The target is the XisI protein from Bacteroidota, or possibly one domain of it.

Target sequence: METVTEKTSRHQRIIVDYLKERSAIKHANLPDCENMLVADTENHHYQLLTTGWAPDRFIHSITFHLDIAPDGKIWIRANWTDTDIAQKLVERGVAKSDIVLGFYPDYMREESEYAVC

Starting antibody Fv, with heavy (HC) and light (LC) chains each numbered sequentially: VH: EVQLQQSGAELVRPGASVKLSCTTSGFGTLNFIIHWVKQRPEQGLEWIGRLPKIYGMKKYDPKFQGKATITVDTSSNTAYLHLSSLTSEDTAVYYCDGSDQSFTMSYWGPGTSVTVSS VL: DIVMTQSPSSLTVTTGEKVTMTCKSSQSLYSKSSGRNDLTWYQQKPGQSPKLLIYWASNRHSGVPDRFTGSGSGTDFTLSISGVQAEDLAVYYCQNSYGSIQTFGAGTKLELK

Predicted complex (target, then binder):
Amino acid sequence: METVTEKTSRHQRIIVDYLKERSAIKHANLPDCENMLVADTENHHYQLLTTGWAPDRFIHSITFHLDIAPDGKIWIRANWTDTDIAQKLVERGVAKSDIVLGFYPDYMREESEYAVC
Amino acid sequence: EVQLQQSGAELVRPGASVKLSCTTSGFGTLNFIIHWVKQRPEQGLEWIGRLPKIYGMKKYDPKFQGKATITVDTSSNTAYLHLSSLTSEDTAVYYCDGSDQSFTMSYWGPGTSVTVSS
Amino acid sequence: DIVMTQSPSSLTVTTGEKVTMTCKSSQSLYSKSSGRNDLTWYQQKPGQSPKLLIYWASNRHSGVPDRFTGSGSGTDFTLSISGVQAEDLAVYYCQNSYGSIQTFGAGTKLELK
């Protein structure tokens, strides 16, 4: 039986591995930008951000923000991409009942196969 | 410069079906929810339903259940509204609206006129 | 379903006058989690698509003139236009953006004398 601590460690590894893979993807139209994983492994806040110069402006934006709650569930706080990150986590072994689409209101979460809270 | 482009006017017979398209551009990395809205001649707006681009959580107003089907092709950024078993009550302009989940941003297409004529 | 009731159905005013129109919902649109009222106002000028005017009951969308003011909470909402201008001729719709079914009111038509 998996403890909350074991679940949290497993979820952290999955999140960090995925975000590292994602950070390696280069955008041809943004050659002077880089993608960064920012991880607070103590309080379980994980972000992927893009920063640098585009041709006409400076960019500093968060593309993903995931938290691990004290119960070990993964809260997706932000997703500014067209990637279904929840499904990517499921493919990597996260149960749907351990994922919350935190950027949607409760009534939309109830319409999903993921956890409401 | 977010833009929504909608397919051209349709003249169709009663009992036929029609498939309307709404292509989005300029959203960048933003994910919007596509809503479909009906407006009969000289009438108000009626919400048909919505479909987020991802996560598959579509919803319809019950009065359009069985009449309308909303789909999306993420590779072409195109949403579709399929209307079946057309009657004169389906004669209307059909809008697509791209909005976030909190409606702090909302971008409307130009509308597609559907005329059902016997 | 949340029923949205707008009144009056039409208004005829002179340029420069203040107008007030109401939108009433059959249940509260106040979200405890966000502290906001999920009520949206749209403007539809003749022959045009609707445009976002007010979100969260009182927040003007970018580019909306200061003469437009949204107010209210819970079930009772008001849109006011101070100093109506010719370009404000339109139908104004409220929409429930709180519930799963995001219904519109029937609209208030603004006309000039």
């Amino acid at each position: 039986m998996e403890t909350v601590t074991e679940k949290t460690s497993r979820h952290q590894r999955i999140i960090v591995d995925y975000l590292k893979e994602r950070s390696a993807i280069k955008h041809a139209n943004l050659p002077d930008c880089e993608n960064m994983l920012v991880a607070d492994t103590e309080n379980h806040h994980y972000q992927l951000l893009t920063t640098g110069w585009a041709p006409d402006r400076f960019i500093h934006s968060i593309t993903f923000h995931l938290d691990i709650a004290p119960d070990g569930k993964i809260w997706i706080r932000a997703n500014w991409t067209d990637t279904d990150i929840a499904q990517k986590l499921v493919e990597r072994g996260v149960a749907k009942s351990d994922i919350v689409l935190g950027f949607y209101p409760d009534y939309m979460r109830e319409e999903s196969e993921y956890a409401v809270c | 410069e977010v833009q929504l482009q909608q397919s051209g006017a349709e003249l169709v017979r009663p009992g036929a079906s029609v498939k309307l398209s709404c292509t989005t551009s300029g959203f960048g990395t933003l994910n919007f929810i596509i809503h479909w809205v009906k407006q009969r001649p000289e009438q108000g707006l009626e919400w048909i339903g919505r479909l987020p681009k991802i996560y598959g959580m579509k919803k319809y107003d019950p009065k359009f259940q069985g009449k309308a089907t909303i789909t999306v092709d993420t590779s072409s950024n195109t949403a579709y509204l399929h209307l079946s078993s057309l009657t004169s009550e389906d004669t209307a302009v059909y809008y697509c609206d791209g909005s976030d989940q909190s409606f702090t941003m909302s971008y409307w297409g130009p509308g597609t006129s559907v005329t059902v004529s016997s | 379903d949340i029923v949205m009731t707008q009144s009056p159905s039409s208004l005829t005013v002179t340029t420069g006058e203040k107008v007030t129109m109401t939108c009433k919902s059959s249940q509260s649109l106040y979200s405890k989690s966000s502290g906001r009222n999920d009520l949206t106002w749209y403007q539809q000028k003749p022959g045009q698509s609707p445009k976002l005017l007010i979100y969260w009951a009182s927040n003007r969308h970018s580019g909306v003139p200061d003469r437009f003011t949204g107010s209210g909470s819970g079930t009772d909402f008001t849109l006011s236009i101070s100093g109506v201008q010719a370009e404000d001729l339109a139908v104004y719709y409220c929409q429930n953006s709180y519930g799963s079914i995001q219904t519109f009111g029937a609209g208030t038509k603004l006309e000039l004398k």

All structures and binding changes here are computed predictions, not experimental observations.

The first mutant combines HC M57→I and HC Q101→H. HC M57, in CDR-H2, packs against target L101, Y104, E111 and S112. HC Q101, in CDR-H3, hydrogen-bonds to the target's F103 backbone and lies against Y104 and P105. The predicted consequence for binding is a loss relative to the starting design, our baseline. No reliable pose emerges. Histidine may miss the backbone bond, but either mutation could be responsible.

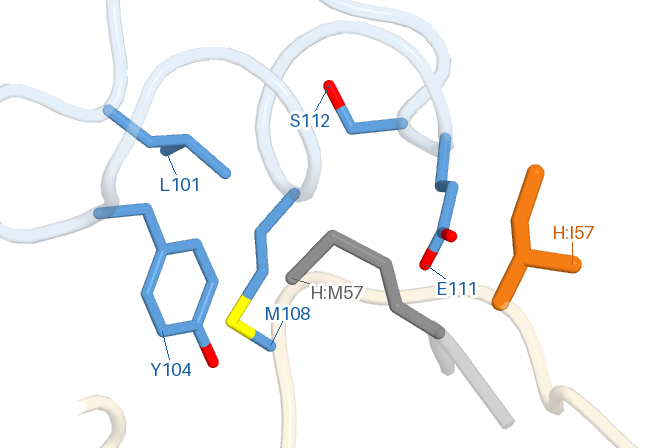
HC M57→I near target L101, Y104, E111 and S112, with the old side chain gray, the new one orange and target residues blue. Throughout, dashed lines are the polar contacts of just the one model drawn; only those that persist from model to model count as bonds in the text.

Next come HC P52→D and HC Y55→F. The proline grazes target Y104 and M108, while the tyrosine hydrogen-bonds to N79 and packs against D84, L101, F103 and Y104. This mutant is predicted to bind about as well as the baseline, which stays. HC F55 loses the hydrogen bond but keeps the packing and adds target A86. HC D52 and HC N31 gain hydrogen bonds to target Y104, and HC R50 meets Y107, perhaps offsetting that loss.

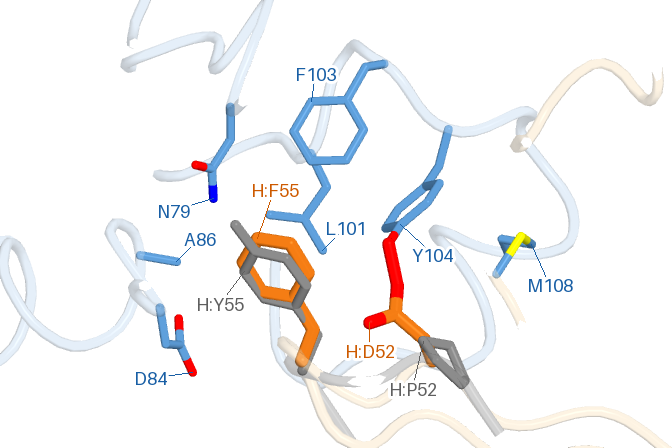
HC Y55→F and HC P52→D among target N79, L101, F103, Y104 and M108.

LC S100→W and LC Q102→W change CDR-L3, where the serine touches target Y107 and hydrogen-bonds to E111, and the glutamine hydrogen-bonds to Y107. Computed binding is weakened, and the model cannot place the antibody with confidence. Two bulky rings probably crowd a site suited to smaller polar groups.

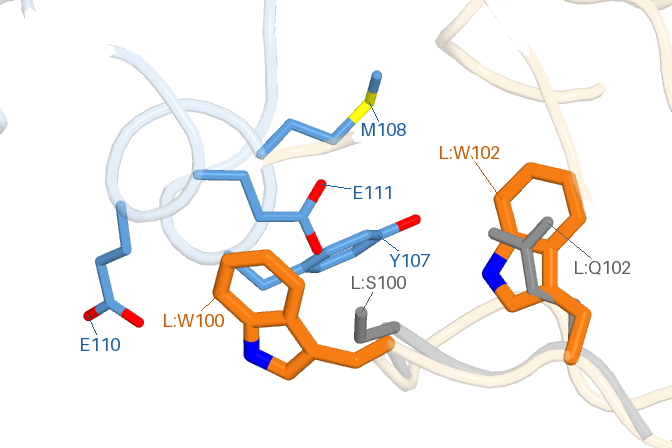
LC S100→W and LC Q102→W, laid onto the baseline pose near target Y107 and E111.

HC R50→Y and HC P52→G replace an arginine salt-bridged to target E111 and the proline skimming Y104 and M108. The pair is expected to weaken the complex. With no dependable pose, we can only infer why: tyrosine removes the charge pairing, and glycine may loosen the loop.

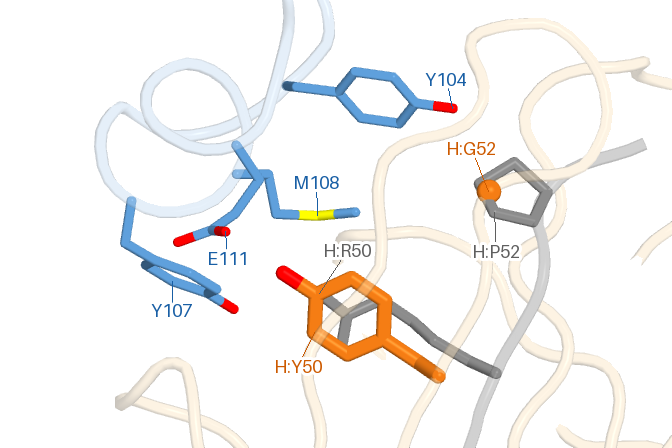
HC R50→Y and HC P52→G near target Y104, Y107, M108 and E111.

HC L30→I alters a CDR-H1 residue resting on target W80. The prediction shows essentially no difference in binding, so the baseline stands. Isoleucine packs against target N79 instead, apparently trading one contact for a comparable one.

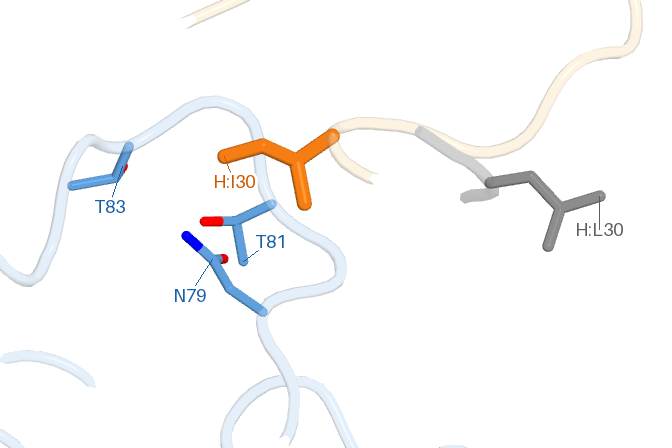
HC L30→I near target N79, T81 and T83, with the old binder laid onto the new pose.

HC K59→Q replaces a lysine lying against target E111. Compared with the baseline, this mutant is the weaker predicted binder, and its placement is uncertain. Although no salt bridge is assigned to the lysine, its positive charge likely complements the glutamate in a way neutral glutamine cannot.

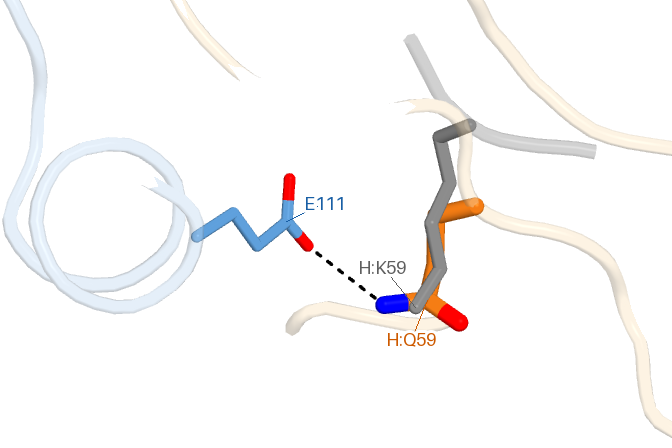
HC K59→Q beside target E111.

HC T29→S comes with HC Y55→L. The threonine hydrogen-bonds to the backbone of target W80 and T81, and the tyrosine contacts N79, D84, L101, F103 and Y104. Modelled binding weakens, with no trustworthy pose. Leucine may fill the aromatic ring's space poorly, though the serine could also contribute.

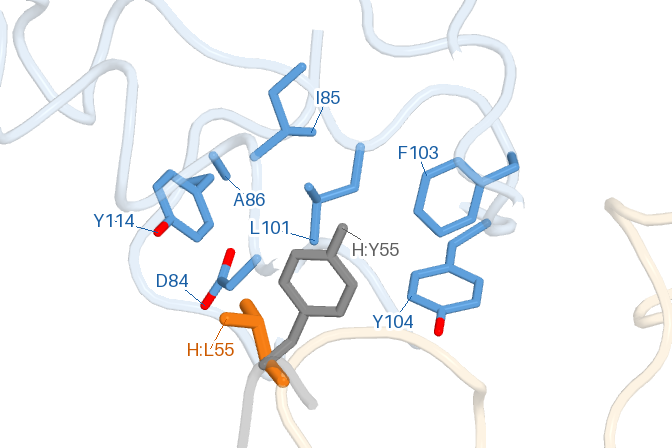
HC Y55→L among target D84, A86, L101, F103 and Y104.

LC Y98→L changes a CDR-L3 residue that only brushes target Y107. It is expected to leave the complex about as strong, and the baseline is retained. Leucine makes equally little contact, suggesting that the ring adds little here.

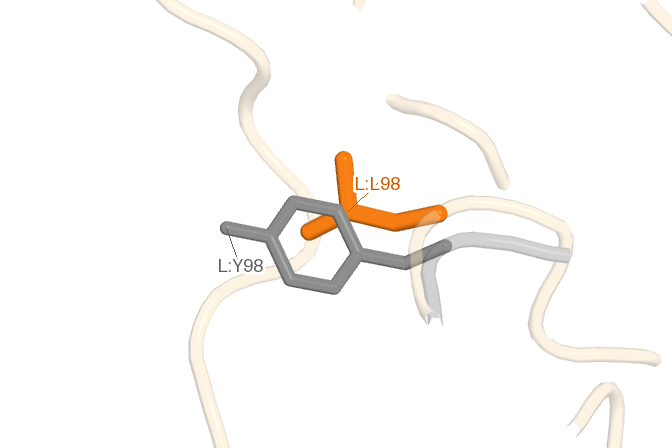
LC Y98→L, with no target residue close enough to draw.

HC M57→Q and LC S100→V affect the methionine against target L101, Y104, E111 and S112, and the serine contacting Y107 and E111. The predicted result is a large loss of binding, without a credible pose. Glutamine makes a packing position polar, and valine cannot supply serine's side-chain hydrogen bond. Either or both may matter.

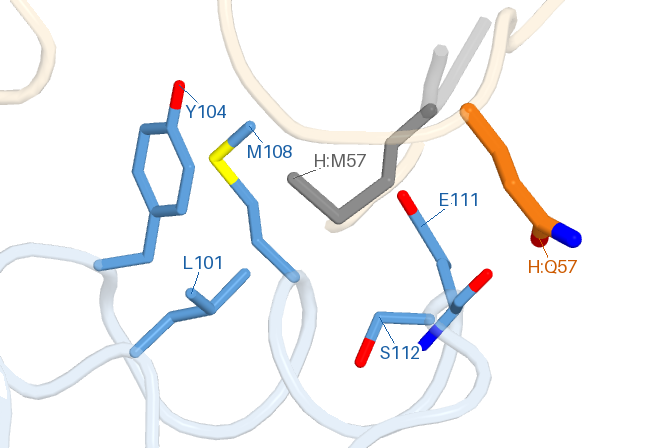
HC M57→Q, laid onto the baseline pose near target L101, Y104, E111 and S112.

HC M57→I returns, now with LC Y98→G, again changing the methionine that packs around target Y104 and the tyrosine at the edge of Y107. This mutant is the stronger predicted binder, and both mutations enter the baseline. HC I57 keeps target Y104, E111 and S112 but loses L101, while LC G98 remains marginal. HC N31 gains a hydrogen bond to target Y104, and LC S100 stops packing on Y107. Neither mutation can be credited alone, but isoleucine is evidently tolerated, which casts suspicion on HC Q101→H in the first mutant.

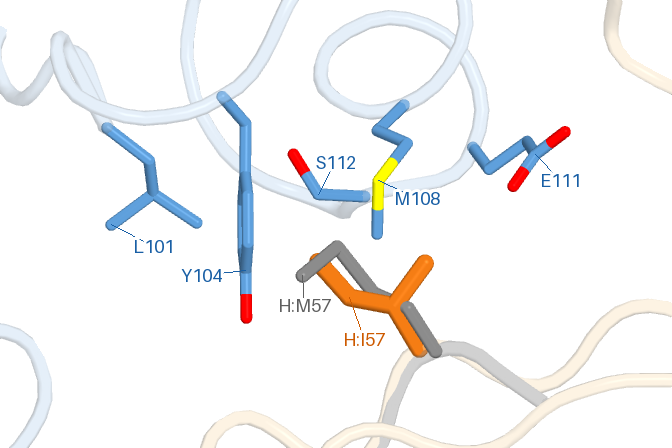
HC M57→I near target L101, Y104, M108, E111 and S112.

HC I54→L changes a CDR-H2 residue packed against target D82. Computed binding improves over the baseline, and the mutation is carried forward. Leucine touches the same residue, so the contacts do not explain the gain. Moving the branch farther from the backbone may ease the fit.

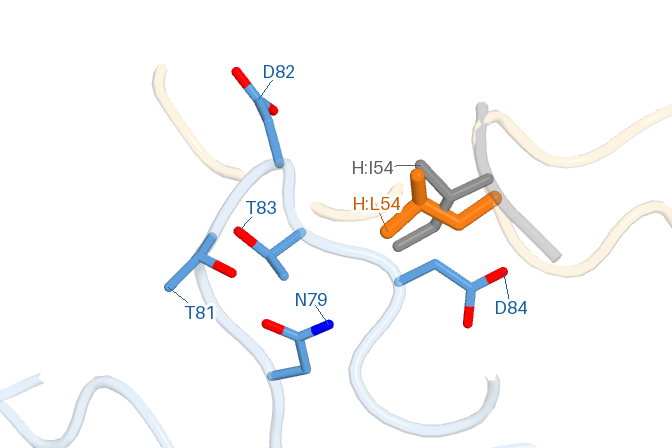
HC I54→L beside target T81, D82 and T83.

HC K58→L replaces a CDR-H2 lysine with no steady target contact. It is expected to weaken the complex and is not kept. Leucine makes no lasting contact either, but HC L30 gains packing on target T81 and D82, while HC R50 loses it on Y107. The effect may be indirect, through loop shape or reduced positive charge near an acidic surface.

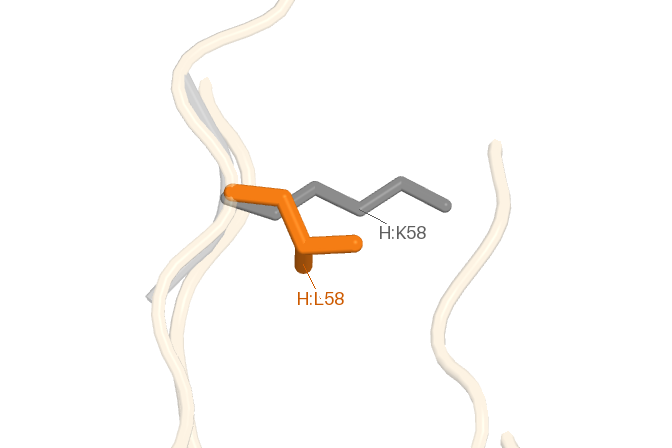
HC K58→L, with no target residue within drawing range.

HC I57→E replaces the isoleucine against target Y104, E111 and S112. The predicted consequence is a large loss of binding, and the pose becomes unreliable. A carboxylate here would probably repel target E111 and be costly to bury against Y104.

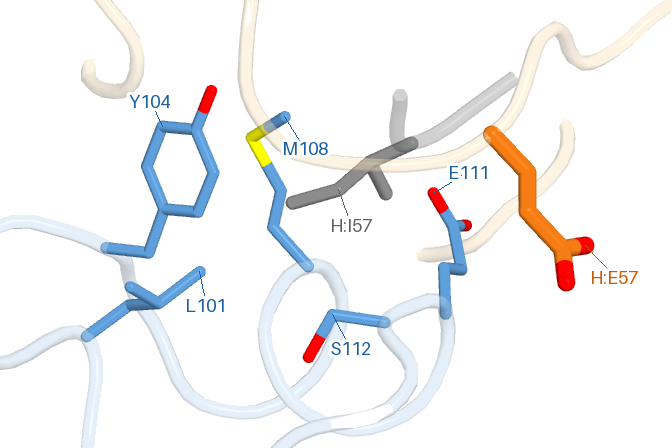
HC I57→E near target Y104, E111 and S112.

HC F32→L is paired with LC G99→T. The CDR-H1 phenylalanine has no consistent target contact, and the CDR-L3 glycine just reaches target Y107. This mutant is predicted to bind more strongly and becomes the baseline. Neither new residue adds appreciable contact, and HC T29 loses its hydrogen bond to the target's W80 backbone. The contacts leave the gain unexplained, though either mutation might reshape its loop.

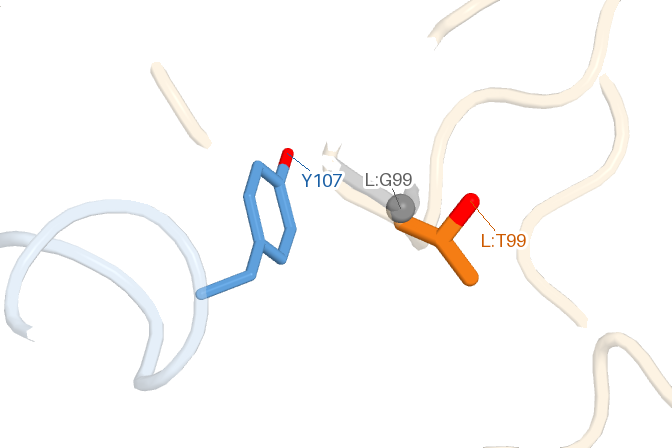
LC G99→T near target Y107.

LC S31→D in CDR-L1 and LC H61→Y in CDR-L2 change residues that do not steadily touch the target. Modelled binding is about unchanged, so neither is adopted. The replacements also stay out of regular contact, which likely explains the indifference.

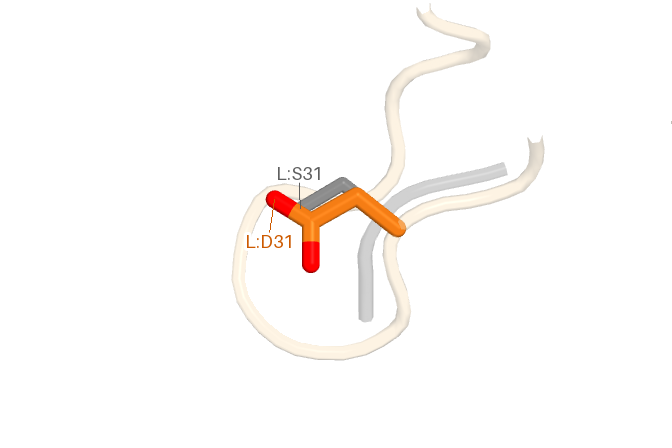
LC S31→D, with no target residue near enough to show.

The best design carries HC F32→L, HC I54→L, HC M57→I, LC Y98→G and LC G99→T. It is predicted to bind far better than the start, with a confidently modelled interface.

Final sequence: VH: EVQLQQSGAELVRPGASVKLSCTTSGFGTLNLIIHWVKQRPEQGLEWIGRLPKLYGIKKYDPKFQGKATITVDTSSNTAYLHLSSLTSEDTAVYYCDGSDQSFTMSYWGPGTSVTVSS VL: DIVMTQSPSSLTVTTGEKVTMTCKSSQSLYSKSSGRNDLTWYQQKPGQSPKLLIYWASNRHSGVPDRFTGSGSGTDFTLSISGVQAEDLAVYYCQNSGTSIQTFGAGTKLELK

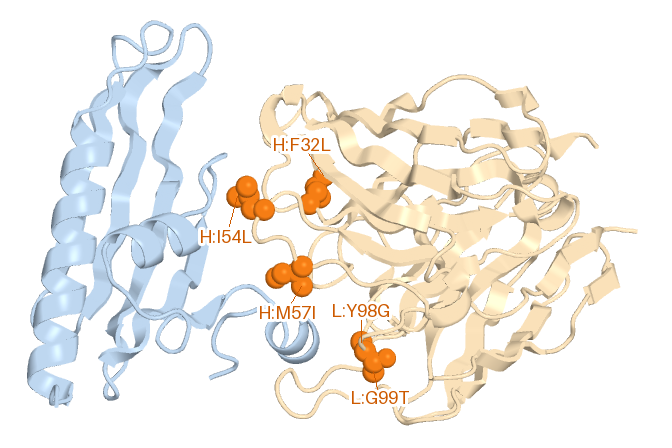
The final complex, with the target pale blue, the binder pale orange and side chains that differ from the start as orange spheres.

For this target, the predictions favor hydrophobic packing around Y104, led by CDR-H2: an aromatic ring at HC 55, also reaching target L101 and F103, and a nonpolar side chain such as isoleucine at HC 57. HC P52 and HC I33 cover target M108, while leucines at HC 30 and HC 54 rest along the target's W80 to D82 loop.

Around target E111, they favor positive charge from HC R50 and HC K59, with a small hydrogen-bond donor at LC 100. Glutamines at HC 101 and LC 102 supply hydrogen bonds to the target's F103 backbone and to Y107.

The clearest things to avoid are an acid at HC 57 and removal of the lysines at HC 58 and HC 59. Evidence from paired mutations also argues, less firmly, against bulky rings at LC 100 and LC 102, leucine at HC 55, and replacing HC R50 or HC Q101.